Tuning a minibinder against ribosomal protein uL6

A glutamate on a beta strand stands out at this site on bacterial large ribosomal subunit protein uL6. The starting design, a helical minibinder of 68 residues, surrounds it with both arginines and hydrophobic side chains. All structures here are computed, so every effect on binding is a prediction rather than a measurement.

Target sequence: MSRIGRKPVQIPAGVEVTVNGNTCVVKGPKGTLQQDFHENITVTVEENEVIVDRANDERESRAQHGLTRALIQNMVTGVSEGFTKSLELAGVGYRVQLKGTSLDFSLGYSHPVVVEAPVGITFEVPDNTHINVKGINKQQVGQIAAEIRAKRPPEPYKGKGIHYVGEHIRRKLGKAAK

Starting binder: SEENERETARLVSLMEEIAETFRQAGWSRENLRRRLERFIRRRRARGVAPEVIRRLYEAKARLVEEYQ

Computed backbone of the complex, before any changes:
């Protein structure tokens, strides 16, 4: 019996959770999200809590149970608080600016790199070496942040590139540093 | 008391919604029984009045009996 999978998702003030068949809709101050879930999972709303149940203890049902609870928790958090993933540029001459709603990077390539904000994503550039990727969909925020990082991933010798704030980058001694 | 009657009615309504959800999903009577038992035990743990709890067990018995 899994205690974690049965732990309720708390519904904060201002958030409404509705279940229609196999679709969970979560509405809050920052927007609305929805998620379909597997037929071996049932989602019910009790007062200020969302309860996720599984039909049986088979491996697939246990996996879907944990996944569904996590996705609903993320939706509740997203529509109430939102998600932010922050990135930092390291390297002389590497910089970013906000150009309209898009990011415009100088990353040492022969051309500028432009990243457009998709629907549901907002970029902030607090300074020319920092980026905040914001949105209510946790998966989308993570995906867009990963795509930005991939434009110039951190290299192991000088750590130059785009990395997540707080990311540990294993550094190697280069030939010049022997 | 009047407060207990209101709370009982509200909680029973939630139990009825759970039963309807399980029926529409095609889940077993035993799944419903276990789910309603958990529902009631969580209210007891939160300090819901014993008279309300007793009436929730009466509602559970009825809903399980009537289930499909």
């Amino acid at each position: 019996m899994s205690r974690i999978g049965r732990k309720p998702v708390q519904i904060p003030a201002g958030v409404e959770v509705t279940v229609n068949g196999n679709t969970c809709v979560v509405k809050g101050p920052k927007g609305t999200l929805q998620q379909d879930f597997h037929e071996n999972i049932t989602v019910t709303v009790e007062e200020n809590e969302v309860i996720v149940d599984r039909a049986n203890d088979e491996r697939e049902s246990r996996a879907q149970h944990g996944l569904t609870r996590a996705l609903i928790q993320n939706m509740v958090t997203g529509v109430s608080e939102g998600f932010t993933k922050s990135l930092e540029l390291a390297g002389v001459g590497y910089r970013v600016q906000l150009k309209g709603t898009s990011l415009d990077f100088s990353l040492g390539y022969s051309h500028p790199v432009v990243v457009e904000a998709p629907v549901g994503i907002t970029f902030e550039v607090p300074d020319n070496t920092h980026i905040n990727v914001k949105g209510i969909n946790k998966q989308q925020v993570g995906q867009i942040a990963a795509e930005i990082r991939a434009k110039r991933p951190p290299e192991p010798y000088k750590g130059k590139g785009i990395h997540y704030v707080g990311e540990h980058i294993r550094r190697k001694l280069g030939k010049a540093a022997k | 008391s009047e407060e207990n009657e209101r709370e009982t009615a509200r909680l029973v309504s939630l139990m009825e919604e759970i039963a309807e959800t399980f029926r529409q999903a095609g889940w077993s009577r035993e799944n419903l029984r276990r789910r309603l038992e958990r529902f009631i035990r969580r209210r007891r743990a939160r300090g819901v009045a014993p008279e309300v709890i007793r009436r929730l067990y009466e509602a559970k018995a009825r809903l399980v009996e009537e289930y499909q």

That glutamate is the target's E46, which forms an acidic patch with E47, E49 and D53. The binder meets the patch mainly with arginines from helix 2, while helix 1 and the following loop cover the target's T42, T44 and their neighbours. All mutations are in the binder, and each round is built on, and compared with, the best design so far.

Round 1 tries R38K, which is expected to make little difference. On helix 2, arginine pairs with the target's D53 but also lies against its positively charged R6. Lysine gives up both contacts and rests on the target's I4, so losing an attraction may offset losing a repulsion. R38 stays.

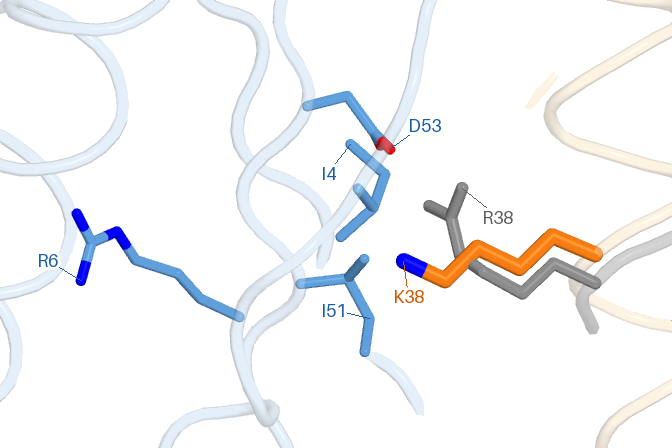
R38K beside target I4, R6, I51 and D53, with the old side chain gray, the new one orange and target residues blue. Dashes in these pictures mark polar contacts in a single prediction; the text counts only contacts that most of the models share.

Round 2 combines R46W and Y57R, and predicted binding stays about level. The helix 2 arginine's salt bridges to target E47 and E49 give way to a tryptophan that only grazes E49. Position 57, on helix 3, has no lasting contact either way. Those bridges may be dispensable, but neither mutation is kept.

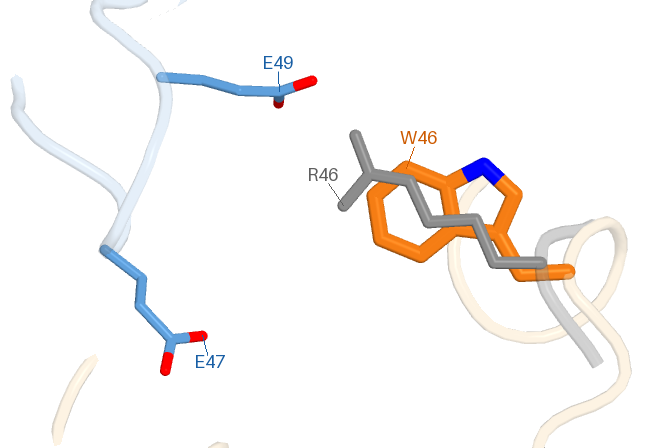
R46W with target E47 and E49.

Round 3 pairs R35V with F39L, which is expected to hurt. Both sit on helix 2. R35 hydrogen bonds to target T44, forms salt bridges with E46 and D53 and leans on I51, while F39 covers E46. The variant cannot be placed reliably on the target, and the two effects cannot be separated. It is dropped.

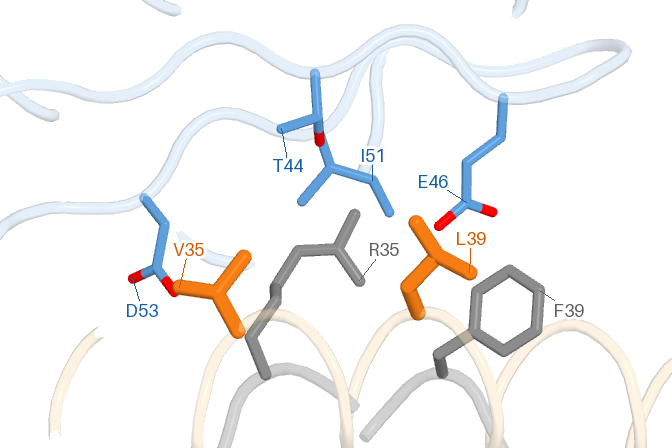
R35V and F39L with target T44, E46, I51 and D53.

In round 4, N31Y and R43H together are expected to hurt. Beforehand, these helix 2 residues play different parts: N31 just brushes target A55, while R43 pairs with E46 and E47. The variant has no dependable binding pose, so lost charge pairing and a bulky tyrosine are only possible causes. The starting design stands.

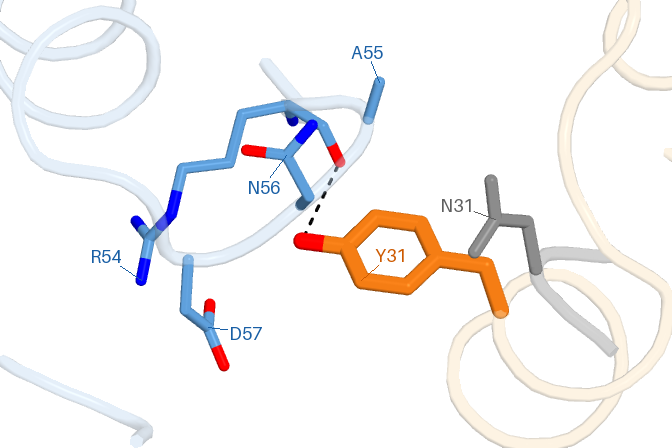
N31Y with target R54, A55, N56 and D57.

Round 5 brings W27F and R38W, a pair expected to help greatly. In the binder's loop, phenylalanine keeps the tryptophan's contacts with target N40, I41, T42, D53, R54 and A55. W38 gives up the D53 salt bridge and spreads over target R6, P8 and I51, without putting a positive charge beside R6. Meanwhile, the target's E46 gains contact with binder L14 and loses its bridge to R42. A broad neutral ring plausibly suits the proline and isoleucine, but neither mutation is tested alone. Both are carried forward.

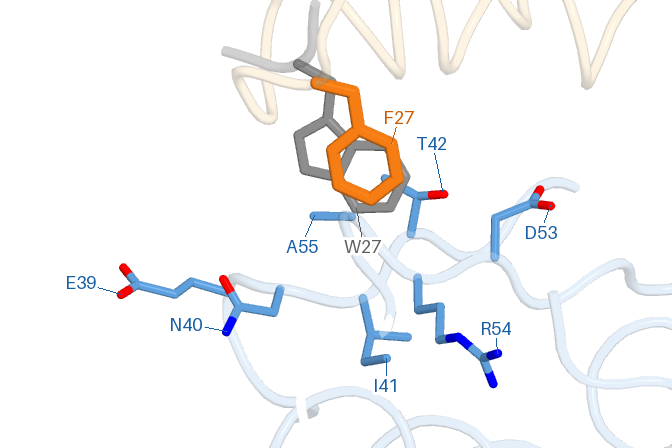
W27F with target N40, I41, T42, D53, R54 and A55.

Round 6 makes N31R, and this is expected to help. Arginine preserves the asparagine's hydrogen bond to the backbone of target A55, lies along A55 and N56, and reaches D57 for a salt bridge. The extra reach and charge pairing seem to outweigh the nearby positive charge of target R54 and the loss of binder L14's contact with E46. R31 joins the best design so far.

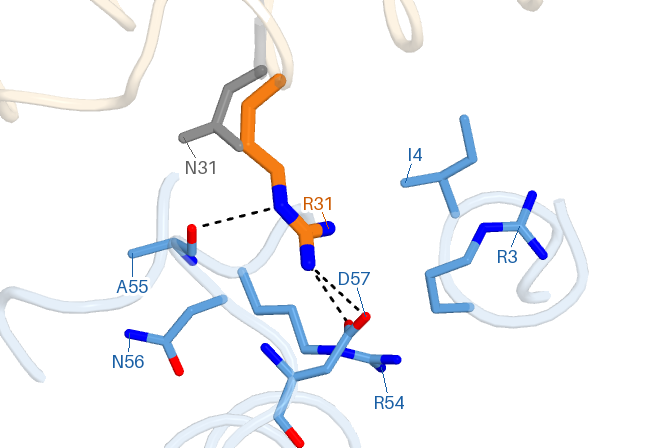
N31R with target R54, A55, N56 and D57.

R35F, in round 7, is expected to hurt badly. A phenyl ring cannot reproduce arginine's hydrogen bond to target T44 or its bridges to E46 and D53. That is the likely cause, although the model finds no trustworthy pose to inspect. R35 is retained.

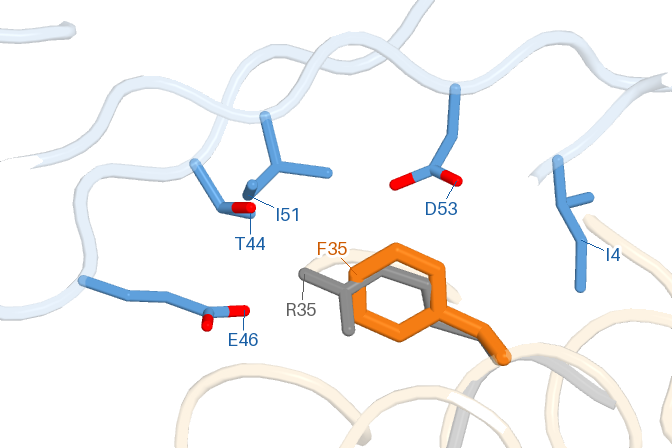
R35F laid onto the earlier design's pose, with target T44, E46, I51 and D53.

Round 8 tests F27M with R34K, and the combination is expected to hurt a great deal. Methionine holds on to target R54 and A55 but leaves N40, I41, T42 and D53, and binder T21 also loses T42. On helix 2, R34 sits near the like charge of target R3, whereas lysine makes no consistent contact. Reduced coverage at position 27 looks the likelier cause, though it is not isolated. Both mutations are discarded.

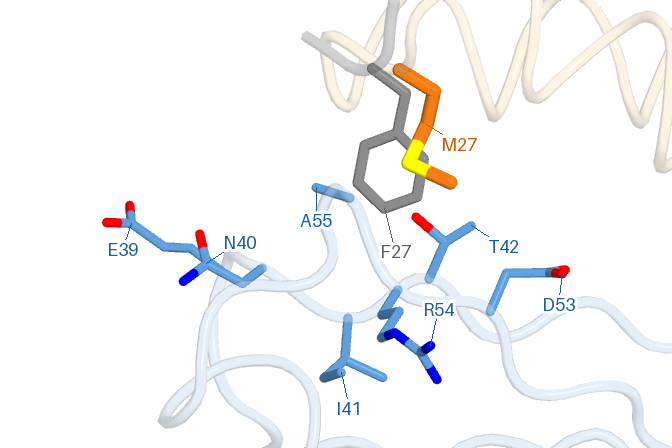
F27M with target N40, I41, T42, D53, R54 and A55.

Round 9 introduces F39Q, which is expected to hurt severely. The ring lying against target E46 becomes an amide that hydrogen bonds to it, and binder R46 loses its bridge to target E47. The new bond apparently cannot repay the lost packing, perhaps because water already satisfies such polar groups well. F39 stays.

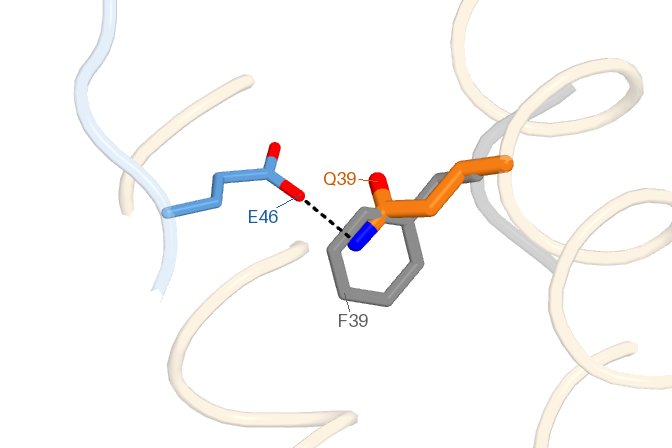
F39Q with target E46.

With W38M in round 10, the change is expected to hurt substantially. Tryptophan rests against target P8 and I51, while methionine finds no stable contact. A thin, flexible side chain seems unable to cover the same surface, so W38 remains.

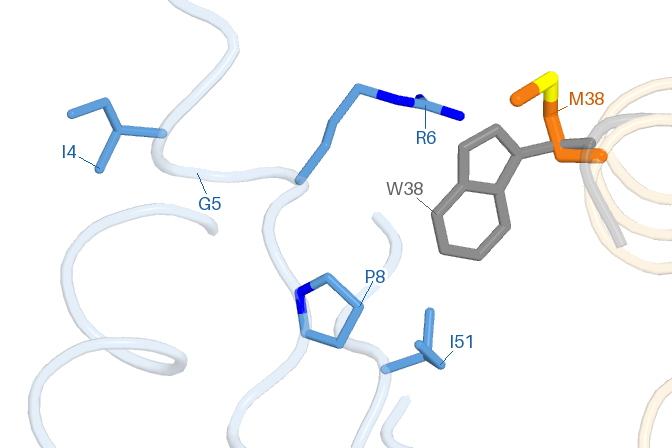
W38M with target R6, P8 and I51.

Round 11 makes E17H on helix 1, and it is expected to help. Neither glutamate nor histidine touches the target consistently, so the contacts do not explain the gain. Removing a negative charge might suit a largely acidic site, but that is conjecture. H17 is carried forward.

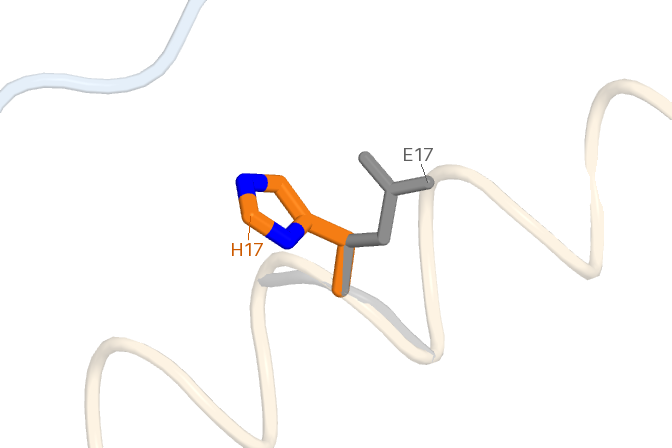
E17H, with no target residue close enough to be drawn.

F22L, the mutation in round 12, is expected to hurt sharply. From helix 1, phenylalanine contacts target T42 and D53, whereas leucine hardly reaches T42. Binder F27 also loses target N40 and I41, which suggests that the two rings support each other. New contacts from binder R31 to the target's R54 backbone and from W38 to its I4 do not appear to compensate. F22 is kept.

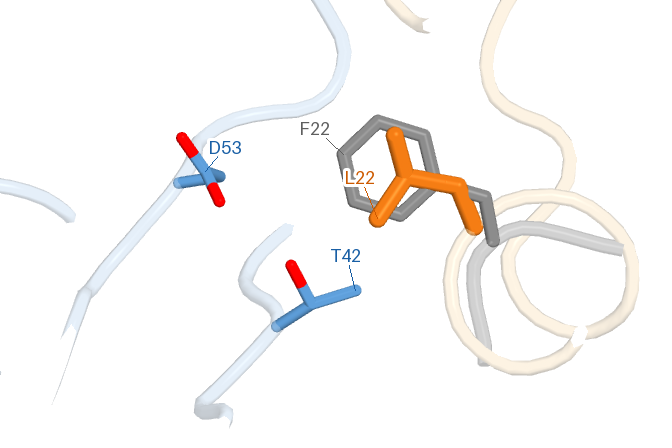
F22L with target T42 and D53.

Round 13 tries R35L, which is expected to hurt heavily. The model cannot settle on a binding pose. Leucine could in principle lie against target I51 as arginine does, but it offers nothing polar to T44, E46 or D53. The best design so far is unchanged.

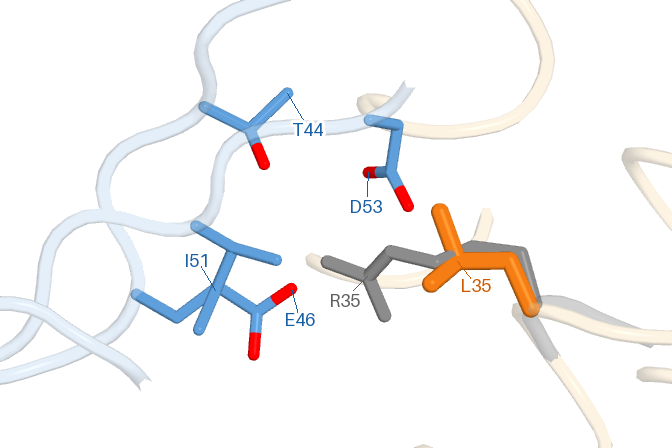
R35L laid onto the earlier design's pose, with target T44, E46, I51 and D53.

In round 14, F22L plus R35M is expected to hurt greatly. The pair removes both the ring over target T42 and D53 and the arginine's polar network, and the binder's placement becomes uncertain. Since F22L is very costly alone, this says little about methionine itself. Neither is adopted.

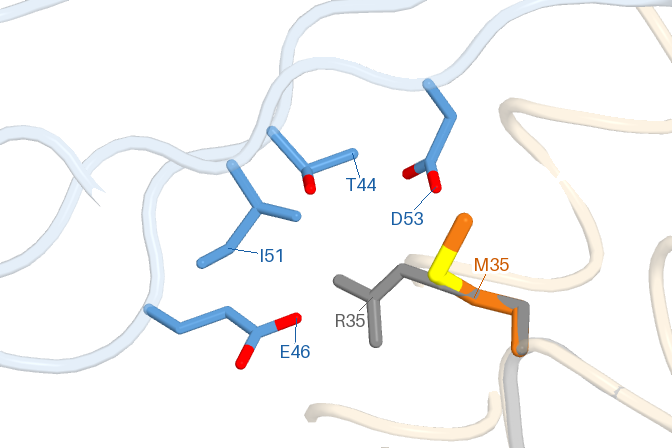
R35M laid onto the earlier design's pose, with target T44, E46, I51 and D53.

Round 15 tests W38L, a swap expected to hurt. Where tryptophan spans target R6, P8 and I51, leucine only skims R6. Binder R42 picks up target P8 but loses its bridge to E49. As with methionine, being hydrophobic seems insufficient without the ring's breadth, and W38 stays.

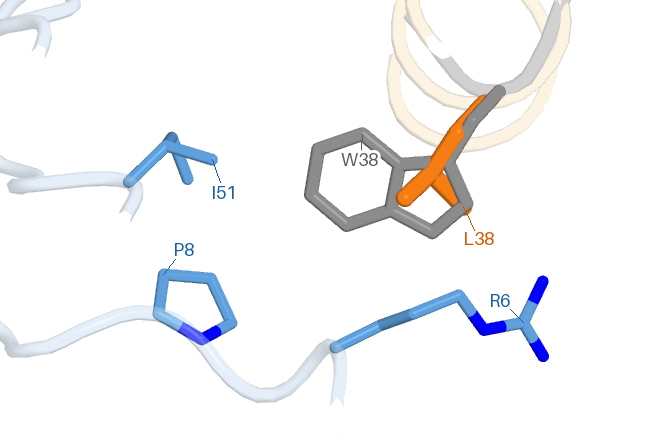
W38L with target R6, P8 and I51.

R31G and R42L come together in round 16 and are expected to hurt badly. Glycine loses the hold on target A55, N56 and D57, and leucine, further along helix 2, loses the E49 bridge. Binder R35 also loses its hydrogen bond to target T44, and R46 its bridge to E47. Glycine may loosen the helix too, but the blame cannot be divided. Both arginines remain.

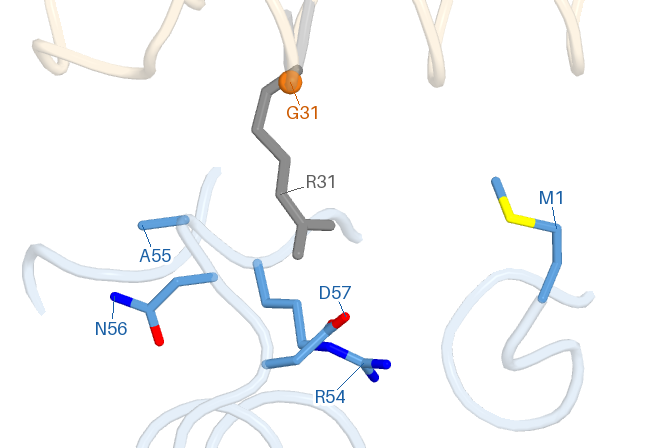
R31G with target R54, A55, N56 and D57.

Round 17 combines I18Q and R31M, which are expected to hurt. On helix 1, either residue at position 18 only brushes target E46. Methionine still lies along target A55 and N56 but lacks the backbone hydrogen bond and the D57 bridge. Binder R34 takes over D57, at the price of approaching the target's positive R6 and R54. Binder R35 loses its bond to target T44, and F39 and R43 lose their contacts with E46. These scattered losses plausibly add up, and neither mutation is kept.

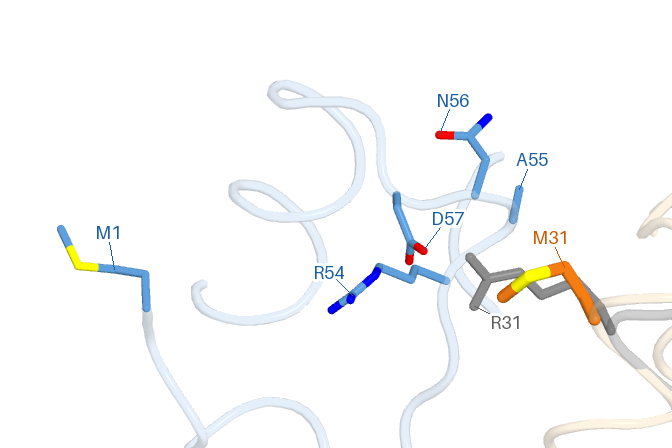
R31M with target R54, A55, N56 and D57.

The best design overall comes from round 11. It carries E17H, W27F, N31R and R38W, has a confidently modelled interface, and is predicted to bind far better than the start.

Final binder: SEENERETARLVSLMEHIAETFRQAGFSRERLRRRLEWFIRRRRARGVAPEVIRRLYEAKARLVEEYQ

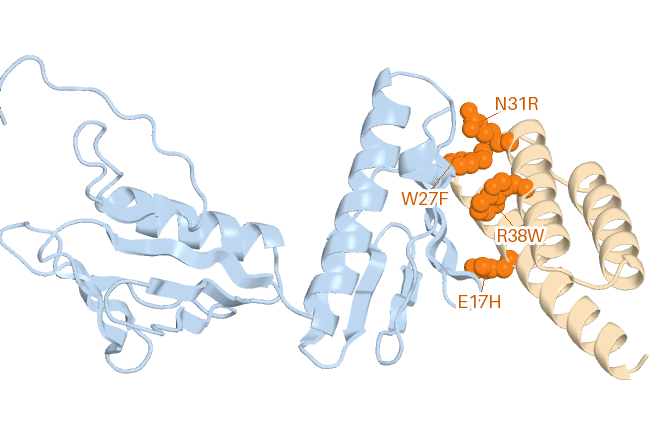
The final complex, with the target pale blue, the binder pale orange and side chains that differ from the start as orange spheres.

For this target, the predictions favor arginines that reach its acidic residues, supported by aromatic packing. Binder position 35 calls for arginine to link target T44, E46 and D53, and position 31 for arginine to engage the A55 backbone and D57. Binder R10, R42, R43 and R46 line the target's glutamates, though R46 appears replaceable. Histidine is preferred to glutamate at binder position 17, for reasons that remain unclear.

The favored binder rings are F22 over target T42 and D53, F27 across N40 to T42 and D53 to A55, W38 on R6, P8 and I51, and F39 against E46. The predictions argue against trading these rings for smaller or more flexible side chains, even to gain a hydrogen bond, and against putting a hydrophobic residue in place of R35.